The target is a low-complexity protein from Cyanobacteriota.

Target sequence: MKATELLSQYAAGVRDFTEAELSEVNLEGANLSEVILDRALLDGANLNGANLSQASLTNADLNGANLAQANLSGADLSGAILDGAILDGAILDNANLTQSDLTVAKLITATLNEANLHEANLTAANLDRANLSGADLVVADLTDANLSQAELQDANLNGANLERANLEGTLLDSEQP

Starting binder sequence: MNLPDEELSHEQRWAAHILMKNLFRELAREYIDMKARGASDEEVQKAIDDFLEKIKQINPKALPHYENNVKRLKENVDR

Folding the sequences together gives this model.
């Protein structure tokens, strides 16, 4: 499916693009709020600055996608493949990232206020200066993650694996194991 | 049975993407463990090469994405 076809259908009121094949598509700056892209192939897609607020992206493949500065507030990304994705400066407030794979993803300065990261894989992810205030990180894997200067106020880290995570400048800094 | 990518069903392509994701998760854990125990550069590179060969067999078009993921893994773990 081409970007122009997707955007034309979206403008006509279509929202359901379940299983759409959009590998490496250019959707930079696109307005796709409330879109349904469950199980879509979006690997390597350019979604820089896109509006995906309240989108459904469950089990979508976003491996290596560029989501820098994207609005993903309230989006459902449960089970999504985000390994190697670029989410620098993205808005993920209230997003559902349960059981998502964010291995080596970049989330520098991203906001994840109240995001649900229950059982998410954040192994070796870069969350430098990210805002995780109120996030649910229960049983999340943060092994070797960079959380330098991240905001962790009211985050729930019960059962999270923080082995070798960089916690400098966080409220956990003095409690580093 | 290595069908051209454009002839695969969506379900087959999606399943291949899940398989590759799981292989990368395994490599990331293995890489982290090897670095923690001081494994040699040759041992580390062999694990990476074996992983990338598996990706190539599944979908050679995915290689650039996973080569970049390996690069980030090294950058983030090696600090």
């Amino acid at each position: 499916m081409k970007a122009t076809e997707l955007l034309s259908q979206y403008a006509a009121g279509v929202r359901d693009f379940t299983e759409a094949e959009l590998s490496e598509v250019n959707l930079e700056g696109a307005n796709l709020s409330e879109v349904i892209l469950d199980r879509a192939l979006l690997d390597g897609a350019n979604l820089n600055g896109a509006n995906l607020s309240q989108a459904s992206l469950t089990n979508a493949d976003l491996n290596g996608a560029n989501l820098a500065q994207a609005n993903l507030s309230g989006a459902d990304l449960s089970g999504a493949i985000l390994d190697g994705a670029i989410l620098d400066g993205a808005i993920l407030d209230n997003a559902n990232l349960t059981q998502s794979d964010l291995t080596v993803a970049k989330l520098i300065t991203a906001t994840l206020n109240e995001a649900n990261l229950h059982e998410a894989n954040l192994t070796a992810a870069n969350l430098d200066r990210a805002n995780l205030s109120g996030a649910d990180l229960v049983v999340a894997d943060l092994t070797d993650a960079n959380l330098s200067q991240a905001e962790l106020q009211d985050a729930n880290l019960n059962g999270a694996n923080l082995e070798r995570a960089n916690l400098e400048g966080t409220l956990l800094d003095s409690e580093q194991p | 049975m290595n069908l051209p990518d454009e002839e695969l069903s969506h379900e087959q392509r999606w399943a291949a993407h899940i398989l590759m994701k799981n292989l990368f998760r395994e490599l990331a854990r293995e890489y982290i463990d090897m670095k923690a125990r001081g494994a040699s550069d040759e041992e580390v590179q062999k694990a990476i090469d074996d992983f990338l060969e598996k990706i190539k067999q599944i979908n050679p078009k995915a290689l650039p994405h996973y080569e970049n993921n390996v690069k980030r893994l090294k950058e983030n773990v090696d600090r």

Every structure and binding effect here is predicted from computer-built interfaces, and none is measured.

We begin with two binder mutations, W14I in helix 1 and N76K in helix 3. Trp14 hydrogen-bonds to the target's backbone at Asn59, and Asn76 does likewise at Ala124. Carrying both, the design is predicted to bind far more weakly than the start, which remains the running best. No reliable bound arrangement emerges, so we cannot apportion the blame.

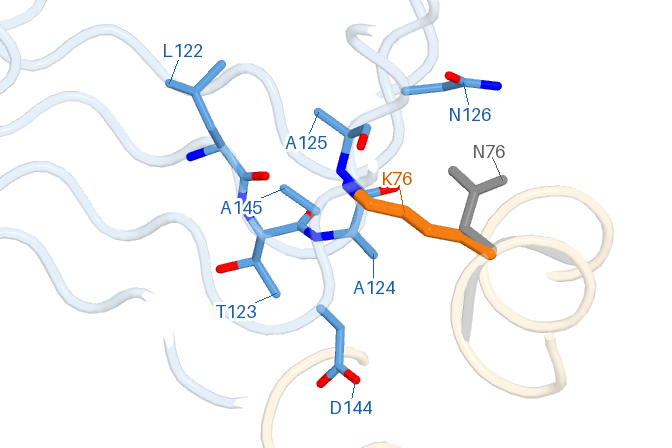
N76K laid onto the earlier pose near target Ala124 and Asp144, with the old side chain gray, the new one orange and target residues blue. Only one of the repeated predictions is pictured each time, with dashes for its possible hydrogen bonds; the text counts only contacts that most of the models share.

The next step pairs K21V with N69W. Lys21 forms a salt bridge with target Asp101, while Asn69 hydrogen-bonds to target Asn63 and Asp83. Predicted binding with this pair worsens sharply. The binder's placement becomes uncertain, but removing a charge pair and putting a bulky ring among polar partners could both be costly.

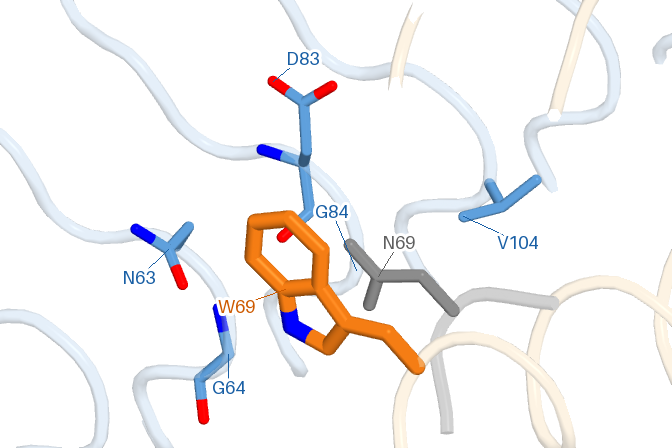
N69W beside target Asn63, Asp83 and Val104.

Now take Y66N, in helix 3, where the tyrosine rests against target Asn63 and hydrogen-bonds to it. The computed verdict is that this destabilizes binding. Without a dependable structure, we can only suggest that asparagine fills too little of the ring's space.

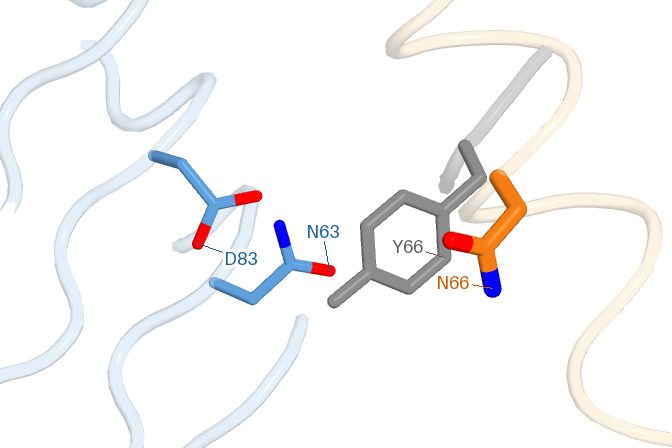
Y66N near target Asn63 and Asp83.

Toward the binder's end we have L73I and R79F. Leu73 leans on target Val104, and Arg79, in the tail, grazes the region around target Arg164. With these, the binder is expected to be weaker than the running best. Its new contacts are unresolved, though isoleucine's branching near the backbone may suit the helix less well.

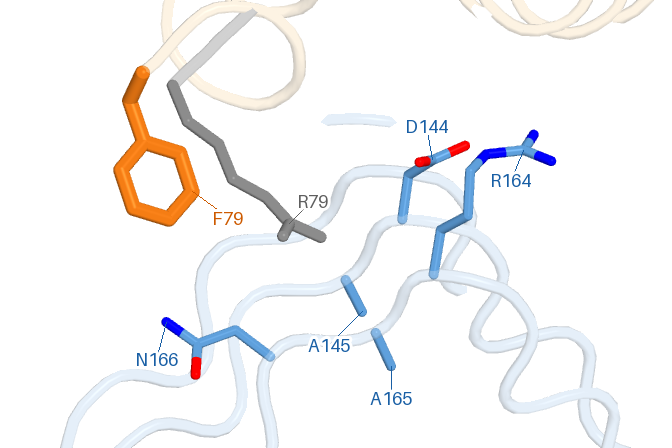
R79F near target Ala145, Arg164 and Asn166.

Next come F24Y and N76F. Phe24 lies against target Thr103 and Val104, and Asn76 against target Ala124. Modelled binding with this combination falls steeply. There is no trustworthy pose to inspect, but both pairs that enlarge binder position 76 fare badly, which may indicate limited room.

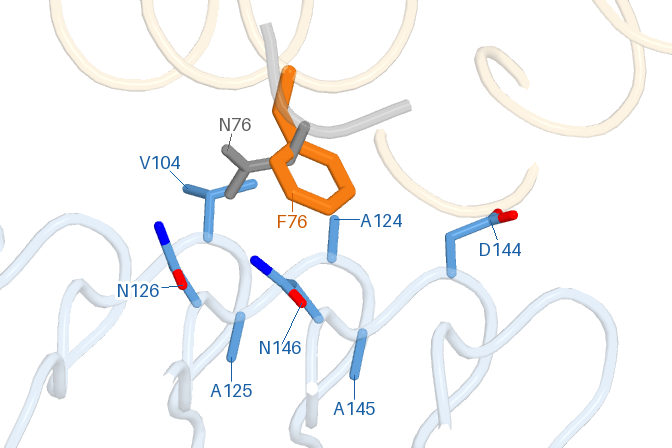
N76F beside target Ala124, Asn126 and Asp144.

Still on the starting design, R13K changes a helix 1 arginine that pairs with target Glu21 and touches Leu41. The prediction calls this stabilizing for binding, and it becomes the running best. Lys13 keeps both interactions and also packs against Glu21, so the slimmer side chain may fit more closely while supplying the same charge.

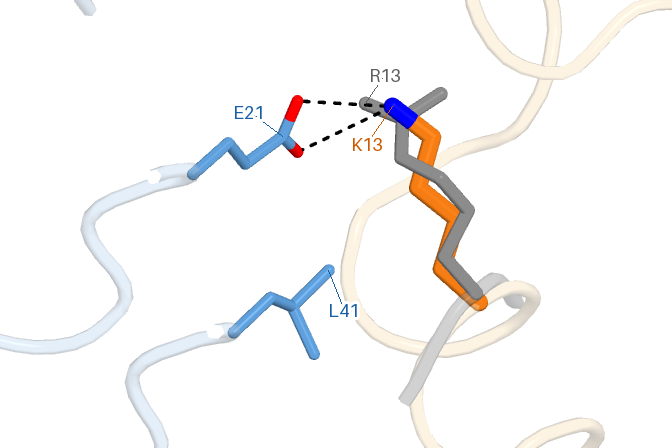
R13K with target Glu21 and Leu41.

Farther along that helix, R29L replaces an arginine that forms a salt bridge with target Asp141. Carrying it, the binder is predicted to be about as strong as the running best, so Arg29 stays. Leucine finds no lasting partner, and binder Trp14 and Tyr66 lose some packing. That salt bridge apparently contributes little.

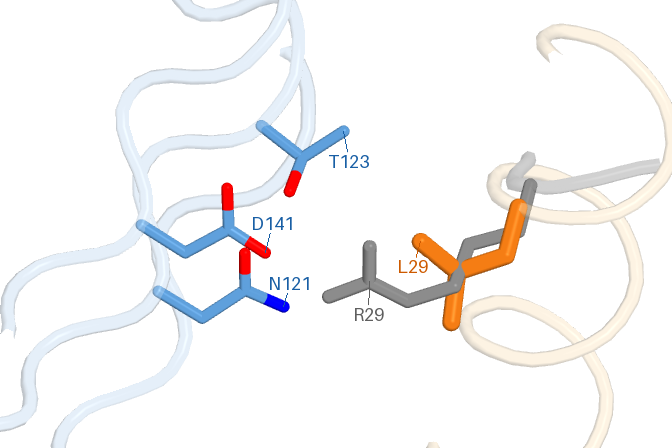
R29L near target Asn121, Thr123 and Asp141.

W14G and F24H change two aromatic residues, one resting on target Asn59, the other on target Thr103 and Val104. Binding with them is computed to worsen. His24 keeps its neighbors and hydrogen-bonds to target Asp83, but Gly14 scarcely reaches the target, and binder Ile18 leaves target Ile81. Lost packing and glycine's flexibility may outweigh the added bond.

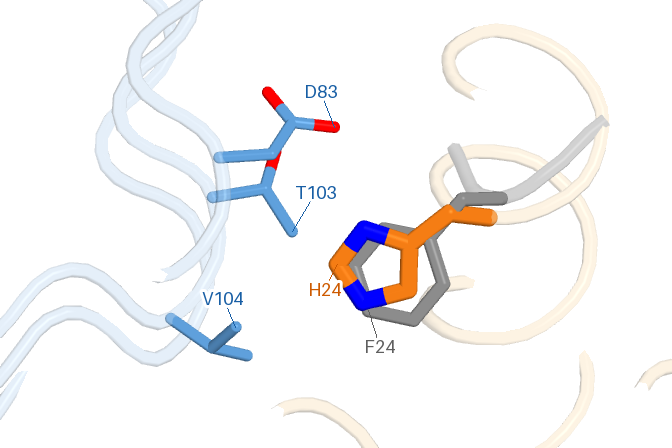
F24H with target Asp83, Thr103 and Val104.

Now consider N76A alone, removing the amide that bonds to the backbone of target Ala124. This variant is predicted to stabilize binding, and we carry it forward. Alanine still nestles against Ala124, while binder Trp14 picks up target Leu41. A small, helix-favoring residue seems more useful here than the hydrogen bond, consistent with the earlier pairs containing lysine and phenylalanine.

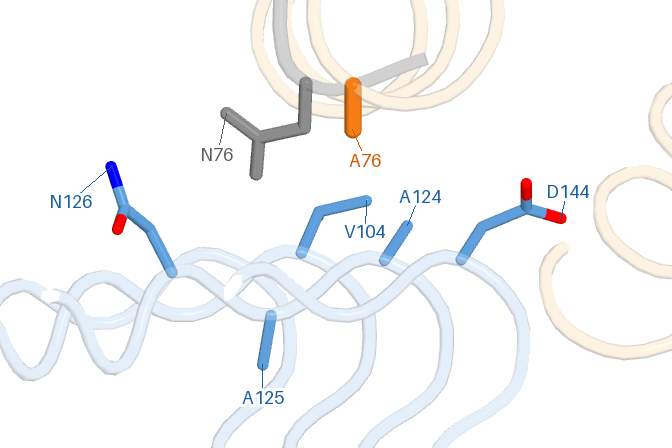
N76A beside target Val104, Ala124 and Asp144.

The following step combines H10F and R72L. Both old residues hydrogen-bond to the target's backbone, His10 at Glu19 and Arg39, Arg72 at Gly84 and Val104. Carrying the pair, the design is predicted to bind more strongly, making it the running best. Phe10 covers target Glu19, Arg39 and Leu41, Leu72 rests on Val104, and binder Glu11 gains a salt bridge with Arg39. Nonpolar packing may be the benefit, since even charged side chains offer carbon surfaces, though we cannot credit either mutation alone.

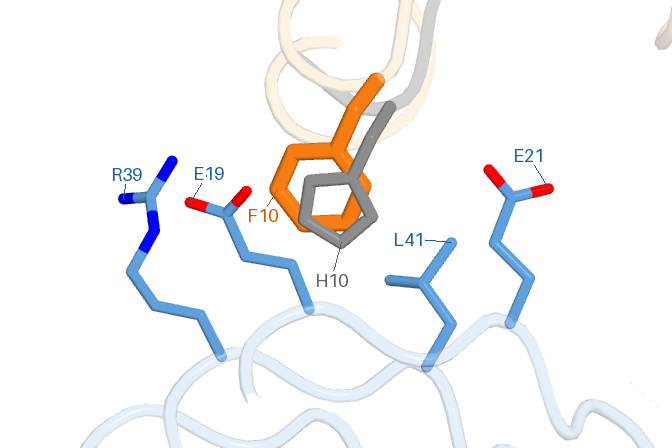
H10F among target Glu19, Glu21, Arg39 and Leu41.

Then we have K13T and L72K, replacing the lysine paired with target Glu21 and the leucine on target Val104. Predicted binding with these worsens greatly. Thr13 loses the salt bridge and only brushes target Leu41. Lys72 bonds to the backbone of target Gly84 but sits against target Lys106. Lost attraction, like-charge repulsion or both could be responsible.

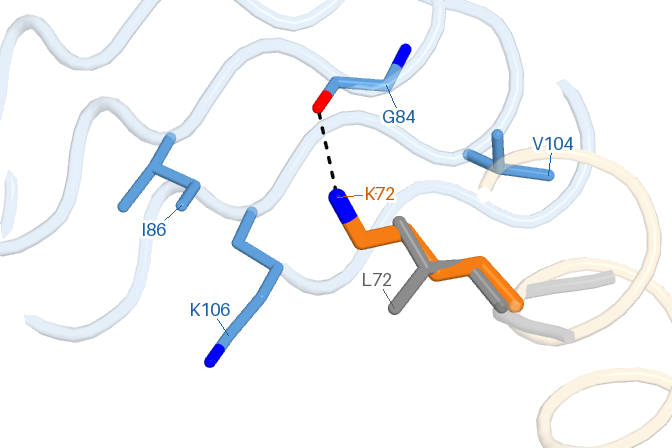
L72K near target Gly84, Val104 and Lys106.

In helix 1, we turn to W14Y and R25H. Trp14 now touches target Arg39, Leu41 and Asn59, whereas Arg25 only skims target Asn121. The modelled effect on binding is stabilizing, and both mutations join the running best. Tyr14 lies on Arg39 and hydrogen-bonds to the Asn59 backbone. His25 bonds to target Asp83 and contacts Asp101. Either could contribute, apparently offsetting contacts lost by binder Ile32 and Tyr66.

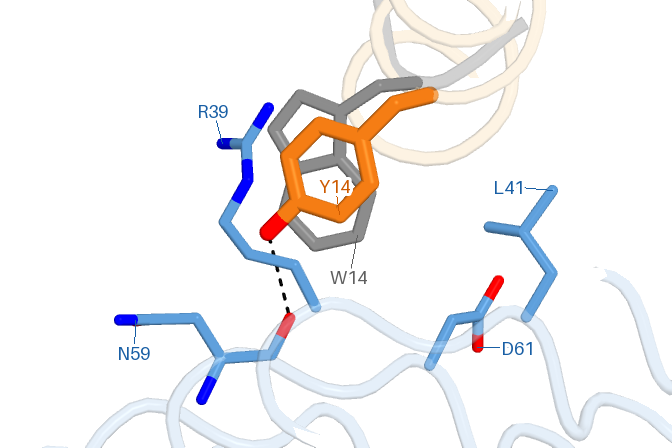
W14Y with target Arg39, Leu41 and Asn59.

Over in helix 3, H65R and N69H replace residues that hydrogen-bond to target Glu24 and Asn63, respectively. With both, the binder is expected to be about level with the running best, which stays unchanged. Arg65 forms salt bridges with target Glu24 and Asp43, and His69 keeps the Asn63 bond while adding one to the target's Asp83 backbone. The extra contacts bring no clear gain, perhaps because polar groups must shed water to make them.

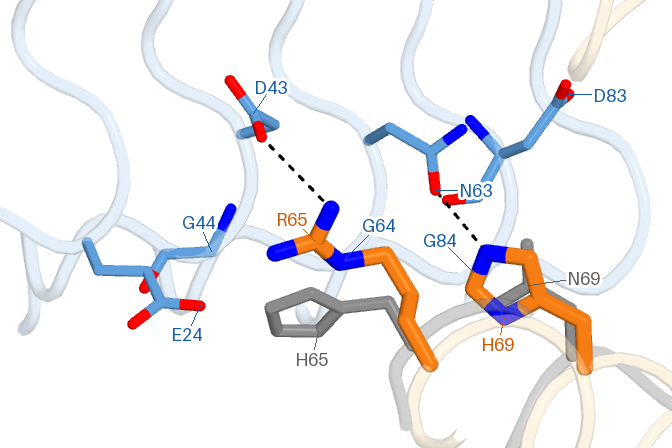
N69H and H65R near target Glu24, Asp43, Asn63 and Asp83.

What about F24Y with I32E? Phe24 sits against target Asp83, Thr103 and Val104, and Ile32 lies at the fringe, near target Asp144. Binding with this pair is predicted to decline. Tyr24 retains only Thr103, and Glu32 brings a negative charge close to Asp144. Poorer packing and repulsion are both plausible causes.

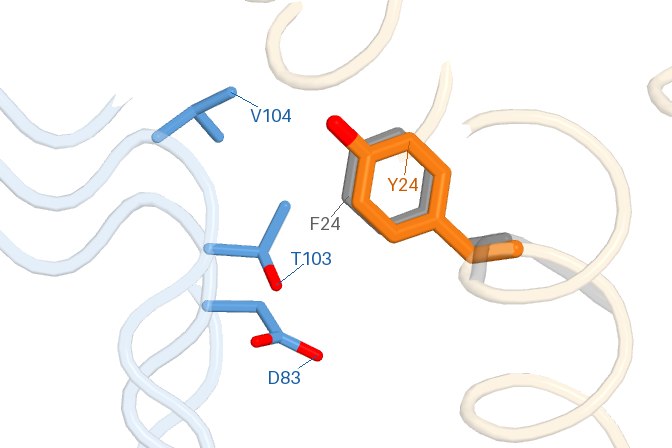
F24Y with target Asp83, Thr103 and Val104.

H17A trims a helix 1 histidine that touches target Leu41 and Asp43 and hydrogen-bonds to Asp61. The computed verdict is roughly neutral for binding, and His17 stays. Alanine still touches Asp61, and binder Lys13 regains Leu41, suggesting that the histidine's contacts are dispensable or readily compensated.

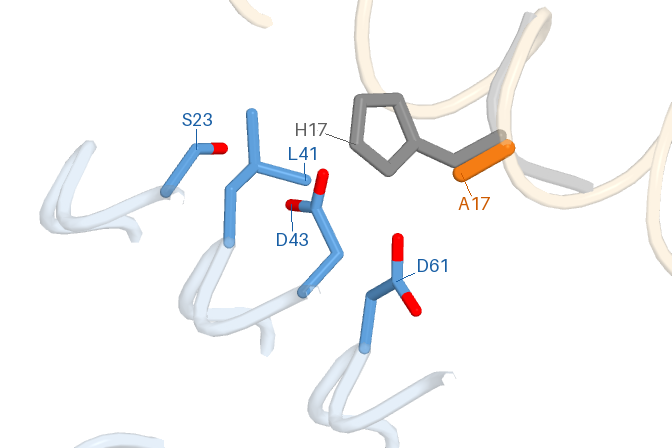
H17A near target Leu41, Asp43 and Asp61.

Another step brings F10I and N69M. Phe10 spans target Glu19, Glu21, Arg39 and Leu41, while Asn69 bonds to target Asn63. Carrying these, the binder is predicted to be far weaker than the running best. Ile10 misses Arg39, Met69 packs without the hydrogen bond, and binder His65 loses its bond to target Glu24. Nonpolar character alone seems insufficient at one or both positions.

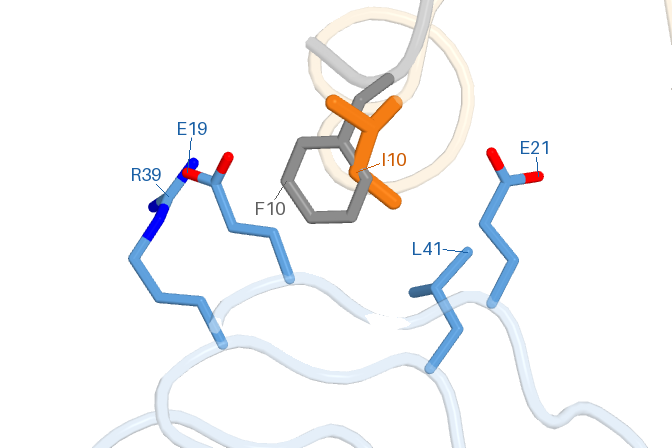
F10I among target Glu19, Glu21, Arg39 and Leu41.

The best design overall therefore carries H10F, R13K, W14Y, R25H, R72L and N76A. It is predicted to bind far better than the start, with a confidently modelled interface.

Its sequence: MNLPDEELSFEQKYAAHILMKNLFHELAREYIDMKARGASDEEVQKAIDDFLEKIKQINPKALPHYENNVKLLKEAVDR

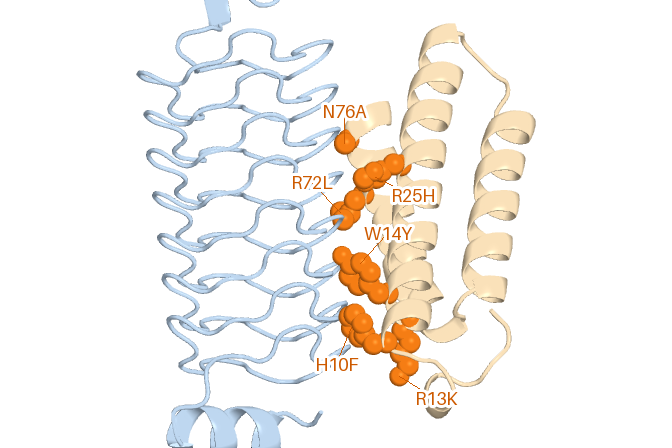
The final complex, with the target pale blue, the binder pale orange and side chains that differ from the start as orange spheres.

So what does this target want? The predictions favor two helices laid across its loops. On binder helix 1, they favor aromatic rings at 10, 14 and 24, lysines at 13 and 21 facing target Glu21 and Asp101, and histidine at 25 reaching target Asp83. On helix 3, they favor a hydrogen-bonding residue at 69 for target Asn63, leucines at 72 and 73 on target Val104, and a small residue at 76 against target Ala124. Of these preferences, only Lys13 and Ala76 rest on single mutations; the others are inferred from pairs.

Binder positions 17 and 29 appear tolerant. The predictions discourage shortening Tyr66 to asparagine and, with the uncertainty of paired mutations, removing the rings at 10 or 14, breaking the lysine salt bridges, making 24 more polar, or placing large nonpolar residues at 69 or bulky ones at 76. They also caution against like charges beside target Lys106 and Asp144.